Nanobody variants against a TerB family tellurite resistance protein

Target, a TerB family tellurite resistance protein from Flavobacteriia: MKDYKTNWTKDEFKAYLLIYCANADFDESKEEKTFIKSHTTIENFDDIQREFDEDSDFTSIQKIQWSLNNHGYTESETEVLLQDIKDLFVSDHHYTLLERNIYTVLKRLFKS

Starting nanobody (each chain numbered sequentially): EVQLVESGGGLVQAGGSLRLSCVASGITLSGSFAAWYRQPPGNERDWVATIIGDFIAYADSVKGRFTVSRDNAKNTLYLQMNSLEPEDTATYYCWDRGNRIWGQGTLVTVSS

Predicted starting complex, target first:
């Protein structure tokens, strides 16, 4: 089995997750990039972006699931992540059907 | 070239069952974020179900009646629809997040 473990900090994971969400139905906008950079405290955004750009959707999902399971998120921390995802989706005034659905699915996945 | 092709639509009586298929070419569906949507005549496209790896989520309106499954050997996503109602009449689309593509749709008509 291929190992999808990550060496991310919580902020690097958050950046990766928000990048994944920003690419839901369009490439991430300038507004979305600004949002992500302002909501994470990482020095290596370009490295995280590059990692995402090189990952298949399958690999991205596996990395996200592994990170959620291994970062020890509390219920309150999970709610903050979900709120950041929702705020990202509305940041460019383009909260689409696909984005609304992805948020719903991720919410169910995080709380499962 | 990446393509999703839905099939299995048709006319069915209320209470009946129908199985839709979505065959992917040029991509691998295993582990990916894939979904079924539907567009009732004269209405907006609505979410039906999503599969991410082994995680599955359904819209409330179809929960308990519809089942999503994936056959990795055939690179095919399925939607089993039971206890069909006239309100399920729609064109059904599959969608793959990783490649941001829709299929062309297959029409399901449920008569009373």
């Amino acid at each position: 089995m291929k190992d999808y473990k990550t060496n991310w900090t919580k902020d690097e994971f958050k950046a990766y997750l928000l990048i994944y969400c920003a690419n839901a139905d369009f490439d991430e906008s300038k507004e979305e990039k600004t949002f992500i950079k302002s909501h994470t405290t990482i020095e290596n955004f370009d490295d995280i972006q590059r990692e995402f750009d090189e990952d298949s959707d399958f690999t991205s999902i596996q990395k996200i699931q592994w990170s959620l399971n291994n970062h020890g998120y509390t219920e309150s921390e999970t709610e903050v992540l979900l709120q950041d995802i929702k705020d990202l989706f509305v940041s460019d005034h383009h909260y689409t059907l696909l984005e609304r659905n992805i948020y719903t699915v991720l919410k169910r996945l995080f709380k499962s | 070239e990446v393509q999703l092709v839905e099939s299995g639509g048709g006319l069915v009586q209320a209470g009946g069952s129908l199985r839709l298929s979505c065959v992917a070419s040029g991509i691998t569906l295993s582990g990916s974020f894939a979904a079924w949507y539907r567009q009732p005549p004269g209405n907006e496209r609505d979410w039906v179900a999503t599969i991410i790896g082994d995680f599955i989520a359904y819209a409330d309106s179809v929960k308990g009646r519809f089942t999503v499954s994936r056959d990795n050997a055939k690179n095919t996503l399925y939607l089993q629809m039971n206890s069909l109602e006239p309100e399920d009449t729609a064109t059904y689309y599959c969608w793959d997040r990783g490649n941001r593509i829709w299929g062309q749709g297959t029409l399901v008509t449920v008569s009373s």

All structures and effects on binding were computed, not measured, by predicting each complex and scoring its interface.

1. Gly53→Ser + Phe55→Tyr + Ala57→Asp, all in CDR2. Gly53 had no steady contact, Phe55 lay against target Val105, Arg108 and Leu109, and Ala57 grazed Arg108. The variant came out behind the starting design in the prediction and was dropped. Binder Asp57 formed a salt bridge with target Arg108, but Tyr55 lost that residue, and Ser53 only brushed target Phe58 and Gln62. The new charge pair may not have made up for poorer packing.

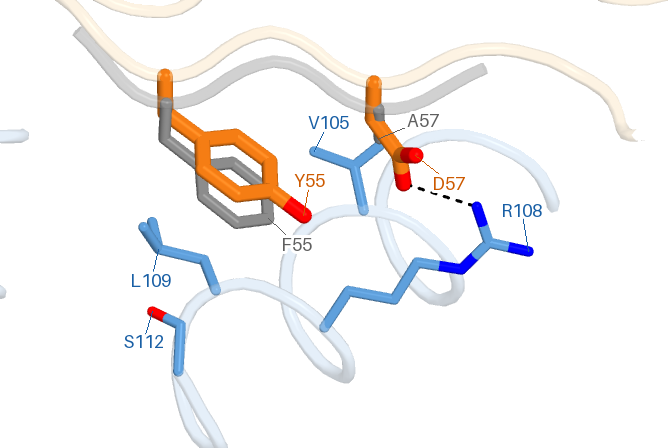
Phe55→Tyr + Ala57→Asp near target Val105, Arg108 and Leu109, with old side chains gray, new ones orange and target residues blue. Only one of the repeated predictions is pictured each time, with dashes for its possible hydrogen bonds; the text counts only contacts that most of the models share.

2. Phe55→Trp + Arg100→Tyr. Phe55 covered target Val105, Arg108 and Leu109, while Arg100 in CDR3 hydrogen-bonded to target Asn23, rested on Asp25 and Phe26, and paired with Asp27. The calculation disfavored the pair. Trp55 kept the same partners, whereas Tyr100 lost the salt bridge and the bond to the Asn23 side chain. A neutral ring probably suited this acidic loop less well.

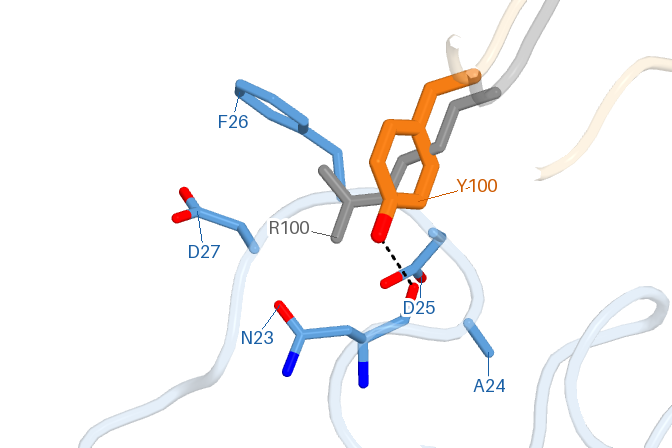
Arg100→Tyr beside target Asn23 through Asp27.

3. Leu29→Ser + Ile52→Phe. Leu29 in CDR1 had no lasting contact, and Ile52 in CDR2 touched target Ile61 and Val105. Superior by the score, this variant became the template. Ser29 stayed clear of the target, while Phe52 reached its Tyr20, Ile61, Gln65 and Leu109. The larger ring plausibly filled more of the space between helices, although the edits were not tested separately.

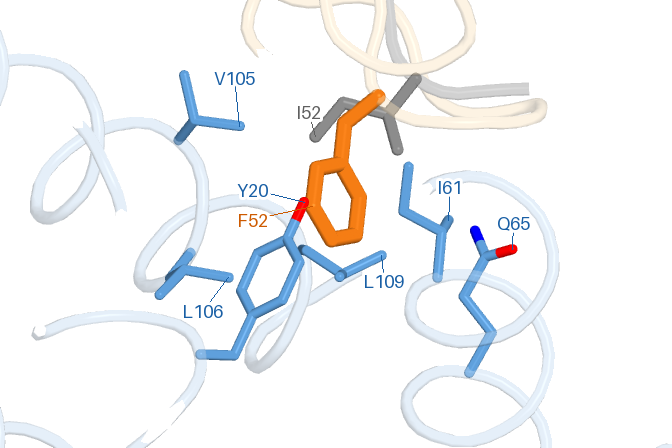
Ile52→Phe among target Tyr20, Ile61, Gln65 and Leu109.

4. Tyr58→Gln. This CDR2 tyrosine hydrogen-bonded to target Arg108 through its own backbone. The edit was predicted to be harmless but offered no gain, so the template stood. Gln58 made the same bond, as expected of a contact that needed no particular side chain.

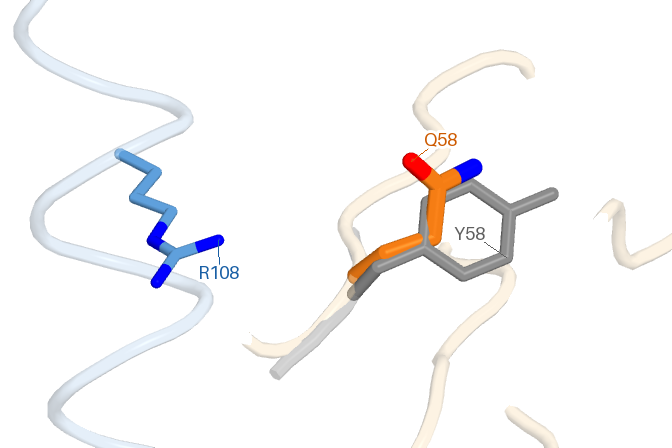
Tyr58→Gln beside target Arg108.

5. Phe55→Pro. The ring had spanned target Val105, Arg108 and Leu109. The variant fell far behind in the prediction. Pro55 reached only Leu109, and framework Trp47 also lost target Arg108. Proline was probably too short to cover this helix face and may have constrained the loop.

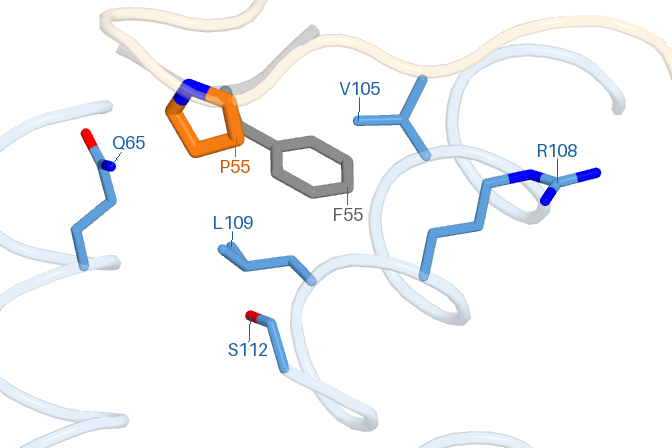
Phe55→Pro facing target Val105, Arg108 and Leu109.

6. Ser30→Val + Phe52→Val + Arg100→Asn. Ser30 in CDR1 grazed target Phe58, Phe52 sat among target Tyr20, Ile61, Gln65 and Leu109, and Arg100 engaged target Asn23, Phe26 and Asp27. The result was inferior by the score. Val30 had no steady partner, Val52 kept only Ile61, and Asn100 only Phe26. Reduced hydrophobic bulk and the missing salt bridge could both have contributed.

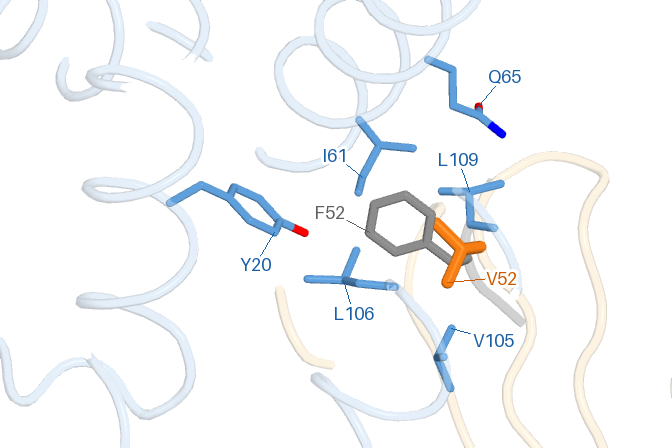
Phe52→Val among target Tyr20, Ile61, Gln65 and Leu109.

7. Ser32→Asp + Phe52→Gly + Phe55→Ser. Ser32 in CDR1 leaned on target Phe58, and the two rings covered the patch around target Ile61, Val105 and Leu109. The calculation strongly disfavored this set. No reliable pose emerged, so new contacts could not be read. Stripping both rings likely removed much of the hydrophobic interface.

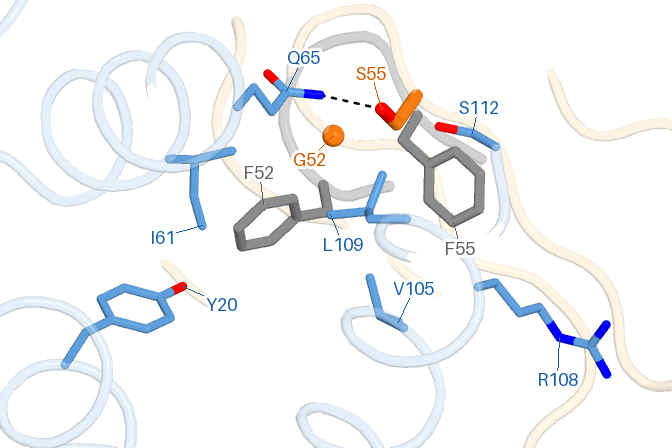
Phe52→Gly + Phe55→Ser with target Tyr20, Ile61, Val105 and Leu109.

8. Thr50→Phe + Gly53→Leu, both in CDR2. Thr50 rested against target Val105, and Gly53 just reached target Ile61. Together the edits were predicted to be very harmful, and the binder could not be placed with confidence. Large side chains at these small positions may have crowded the interface or distorted the loop.

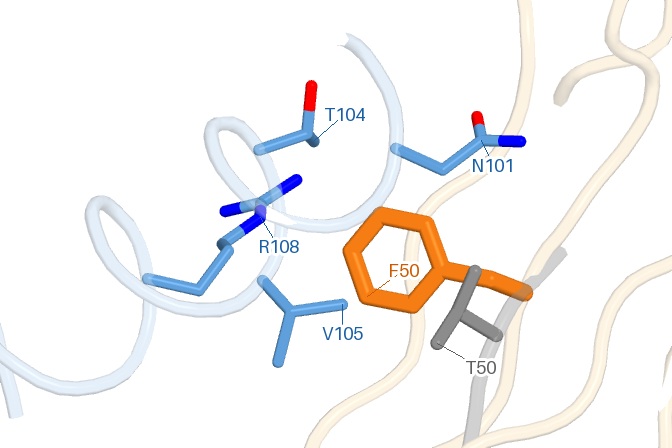
Thr50→Phe with target Asn101, Thr104, Val105 and Arg108.

9. Ser32→Gly + Phe52→Met + Ala57→Asp. Ser32 touched target Phe58, Phe52 met target Tyr20, Ile61, Gln65 and Leu109, and Ala57 skimmed target Val105 and Arg108. The variant came out about level in the prediction and was not kept. Gly32 made only glancing contacts, Met52 lay against target Ile61, Val105 and Leu109, and binder Asp57 again paired with Arg108. Flexible, hydrophobic methionine may have stood in for the ring, or gains and losses may have cancelled.

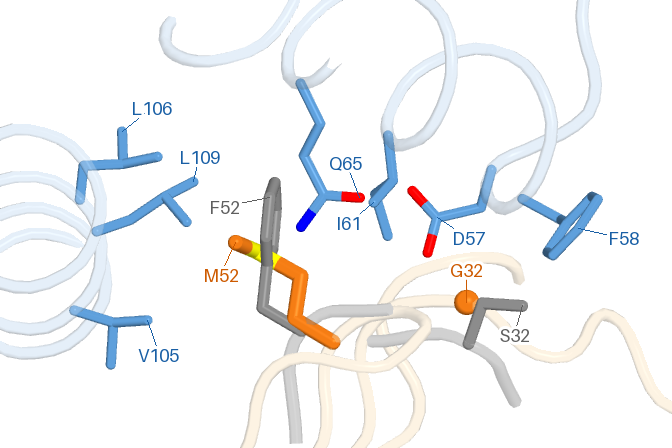
Phe52→Met + Ser32→Gly near target Phe58, Ile61, Val105 and Leu109.

10. Gly53→Pro + Phe55→Pro + Arg97→Glu. Gly53 brushed target Ile61, and Phe55 covered target Val105, Arg108 and Leu109. Arg97 in CDR3 bonded to the target's Asn23 backbone, touched Ala24 and formed a salt bridge with its Asp57. The variant was far inferior by the score and had no dependable pose. Glutamate would be expected to repel that aspartate, but Pro55 had already been very costly alone.

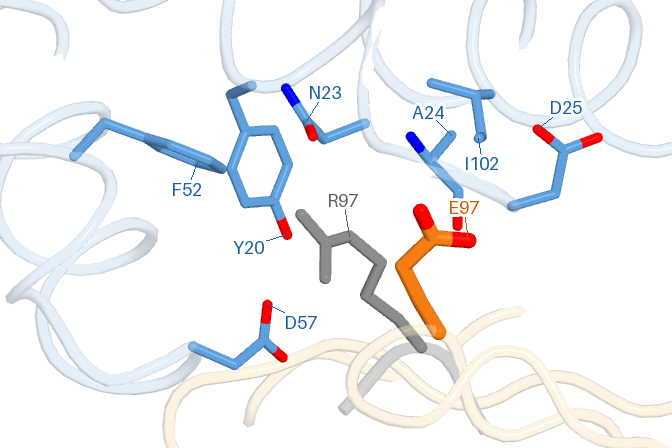
Arg97→Glu laid onto the template's pose, near target Tyr20, Asn23, Ala24 and Asp57.

11. Phe33→Lys. This CDR1 ring nestled against target Tyr20 and Ile102. The edit was heavily disfavored by the calculation, leaving the binding mode uncertain. The likely cost was burying a charge in a largely nonpolar site.

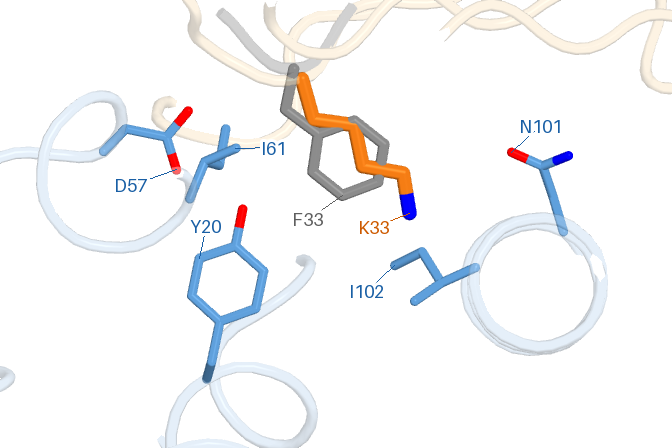
Phe33→Lys laid onto the template's pose, near target Tyr20, Asp57 and Ile102.

12. Ser30→Glu. Ser30 had only a glancing contact with target Phe58. The edit was predicted to be helpful and entered the template. Glu30 also merely grazed Phe58, so its own contacts did not explain the gain. Elsewhere, the Phe33 backbone bonded to target Asp57, Phe52 reached target Val105, and Arg97 bonded to the target Tyr20 backbone. Some packing was lost too, suggesting that the interface had resettled.

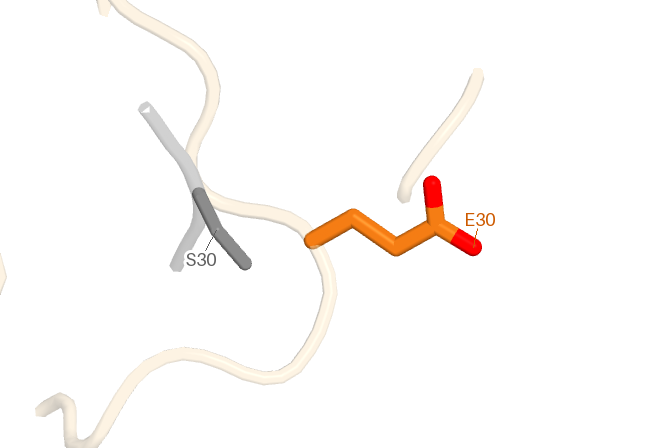
Ser30→Glu, with the old binder laid onto the new pose and no target residue near enough to draw.

13. Ser32→Ile + Phe52→Gln. Ser32 now hydrogen-bonded to target Asp57, and Phe52 was surrounded by target Tyr20, Ile61, Gln65, Val105, Leu106 and Leu109. The prediction put this variant far behind, with no trustworthy pose. A polar amide probably fitted that hydrophobic pocket poorly, and isoleucine lacked serine's hydrogen-bonding hydroxyl.

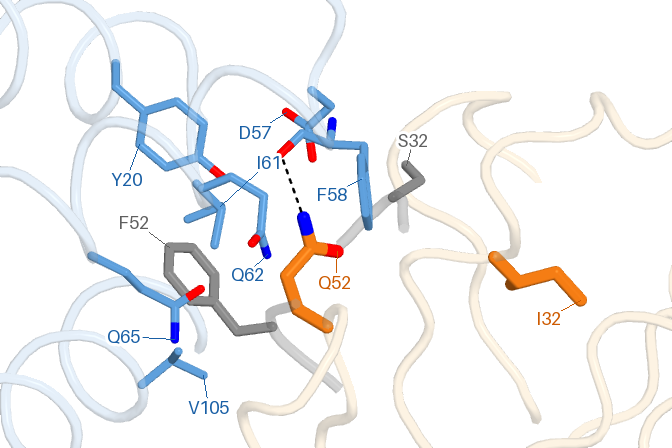
Phe52→Gln + Ser32→Ile with target Tyr20, Asp57, Ile61 and Val105.

14. Gly31→Val + Tyr58→Trp. Gly31 in CDR1 skimmed target Phe58 and Ile61, while the Tyr58 backbone bonded to target Arg108. The pair proved inferior by the score. Trp58 kept its bond, but Val31 had no steady contact, and the bonds from Phe33 to target Asp57 and from Arg97 to the target Tyr20 side chain disappeared. Branched valine may have reshaped CDR1.

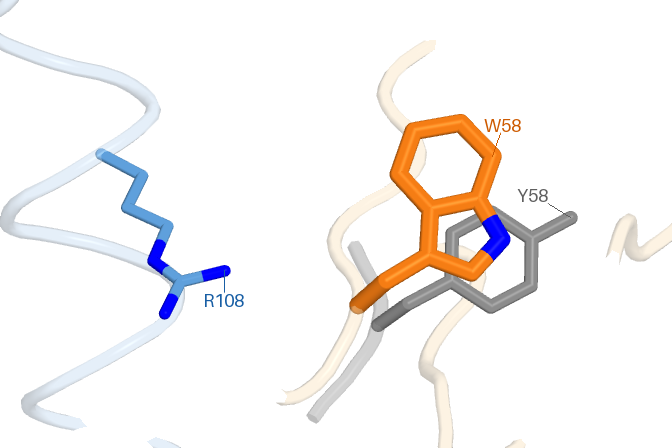
Tyr58→Trp beside target Arg108.

15. Ile56→Pro. This CDR2 residue had no consistent target contact. The calculation was indifferent to the edit, and the template kept isoleucine. Pro56 likewise stayed off the target, which probably explained the tolerance, though neighboring Phe55 lost target Val105.

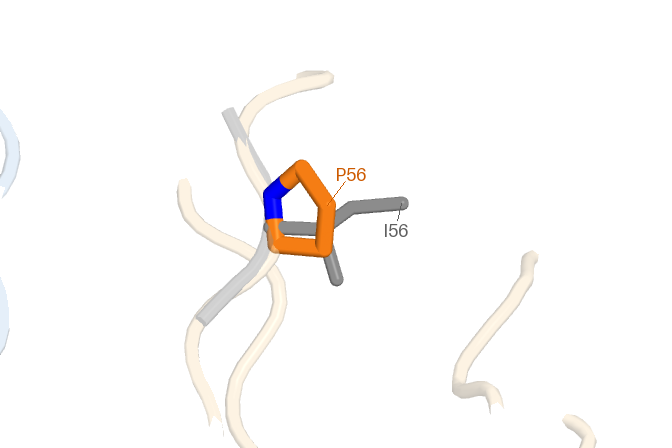
Ile56→Pro, with no target residue near enough to draw.

16. Ala35→Asn + Gly98→Glu. Ala35 in CDR1 lightly touched target Asn101, and Gly98 in CDR3 just reached target Asp57. The combination was predicted to be very harmful. Asn35 found no steady partner. Glu98 pressed against target Ser56 and Asp57 and bonded to the latter's backbone, but brought like charges together. Repulsion plausibly outweighed the added contacts, and Phe52 also lost target Gln65.

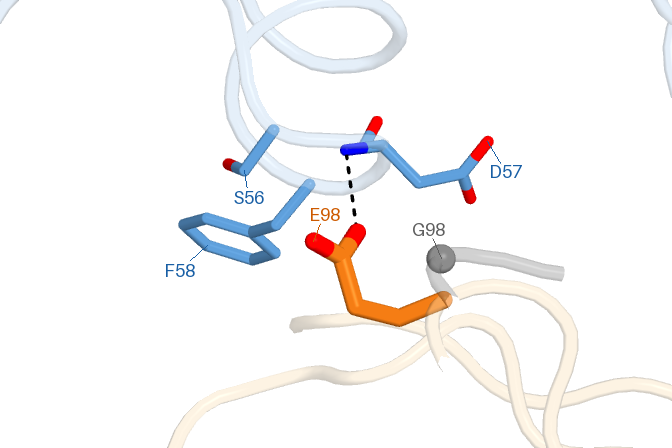
Gly98→Glu beside target Ser56, Asp57 and Phe58.

17. Phe55→Leu. Phe55 still lay across target Val105, Arg108 and Leu109. This variant came out behind in the prediction. Leu55 retained those partners, but Phe52 lost target Gln65 and framework Asp60 lost its salt bridge to Arg108. Hydrophobicity alone seemed insufficient, with the ring's size and shape probably mattering too.

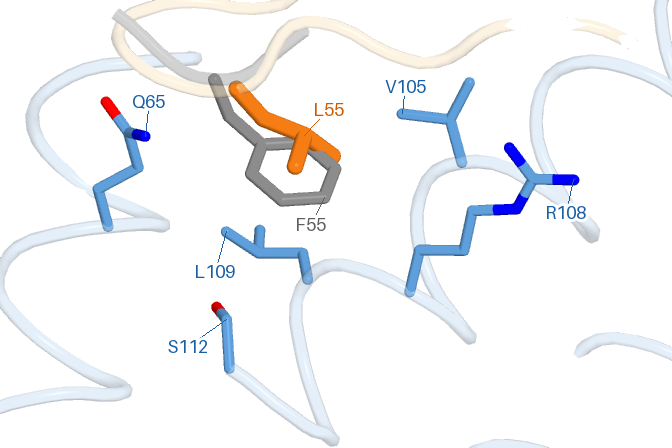
Phe55→Leu facing target Val105, Arg108 and Leu109.

18. Ser32→Tyr. The serine hydrogen-bonded to target Asp57. Its replacement was disfavored by the calculation. Tyr32 lay against target Phe58 instead, while the Phe33 backbone lost its bond to Asp57, and binder Tyr37 and Thr50 lost theirs to target Asn101. The bulky ring may have nudged these partners apart.

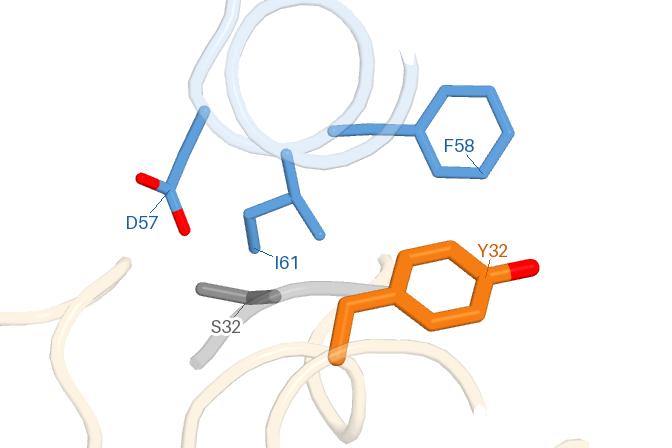
Ser32→Tyr near target Asp57, Phe58 and Ile61.

19. Gly31→Ser + Ser32→Gly + Phe33→Leu. Gly31 grazed target Phe58 and Ile61, Ser32 and the Phe33 backbone bonded to target Asp57, and the Phe33 ring touched target Ile102. The variant came out ahead in the prediction and became the template. Ser31 and Gly32 made only light contacts, and Leu33 kept the backbone bond. Phe52 gained target Ile64 and Ile102, although Arg100 lost its salt bridge to target Asp27. Smaller residues at 32 and 33 may have let Phe52 settle deeper, but no edit was isolated.

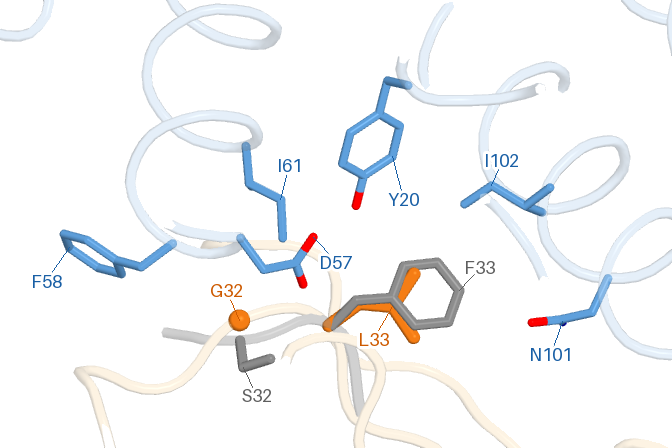
Phe33→Leu + Ser32→Gly near target Tyr20, Asp57, Phe58 and Ile102.

The best design carried Leu29→Ser + Ser30→Glu + Gly31→Ser + Ser32→Gly + Phe33→Leu + Ile52→Phe. It was far superior to the start by the score, and its interface was predicted with confidence.

Final nanobody: EVQLVESGGGLVQAGGSLRLSCVASGITSESGLAAWYRQPPGNERDWVATIFGDFIAYADSVKGRFTVSRDNAKNTLYLQMNSLEPEDTATYYCWDRGNRIWGQGTLVTVSS

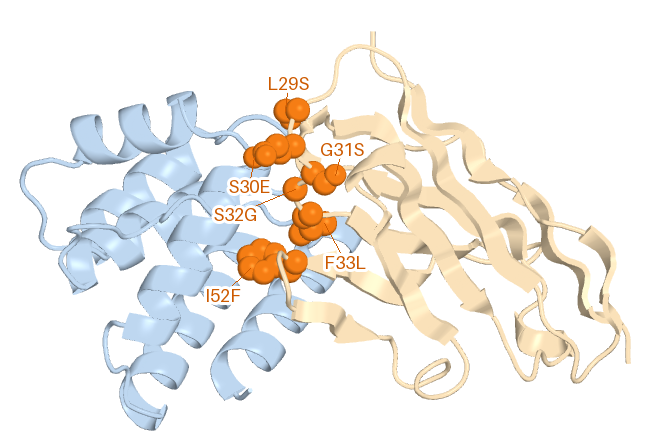
The final complex, with the target pale blue, the binder pale orange and side chains that differ from the start as orange spheres.

The predictions favored phenylalanine at binder positions 52 and 55, the first filling the pocket around target Tyr20, Ile61, Ile102 and Leu109, and the second covering target Val105, Arg108 and Leu109. In CDR1 they favored glutamate at 30, a small residue at 32, and a nonpolar residue at 33 with its backbone bonded to target Asp57. The best design retained Arg97 opposite that aspartate and Arg100 along the target's Asn23–Asp25 stretch. Framework Tyr37, Arg45, Trp47 and Trp102, with CDR3 Trp95, covered the target helix from Leu97 to Arg108 but were never varied.

The calculation tolerated single edits at binder positions 56 and 58, but disfavored lysine at 33, tyrosine at 32 and every variant that replaced Phe55. Less certainly, because the edits came in combinations, it argued against small or polar residues at 52, bulk at 50 and 53, loss of Arg100, and acidic residues at 97 or 98, close to target Asp57.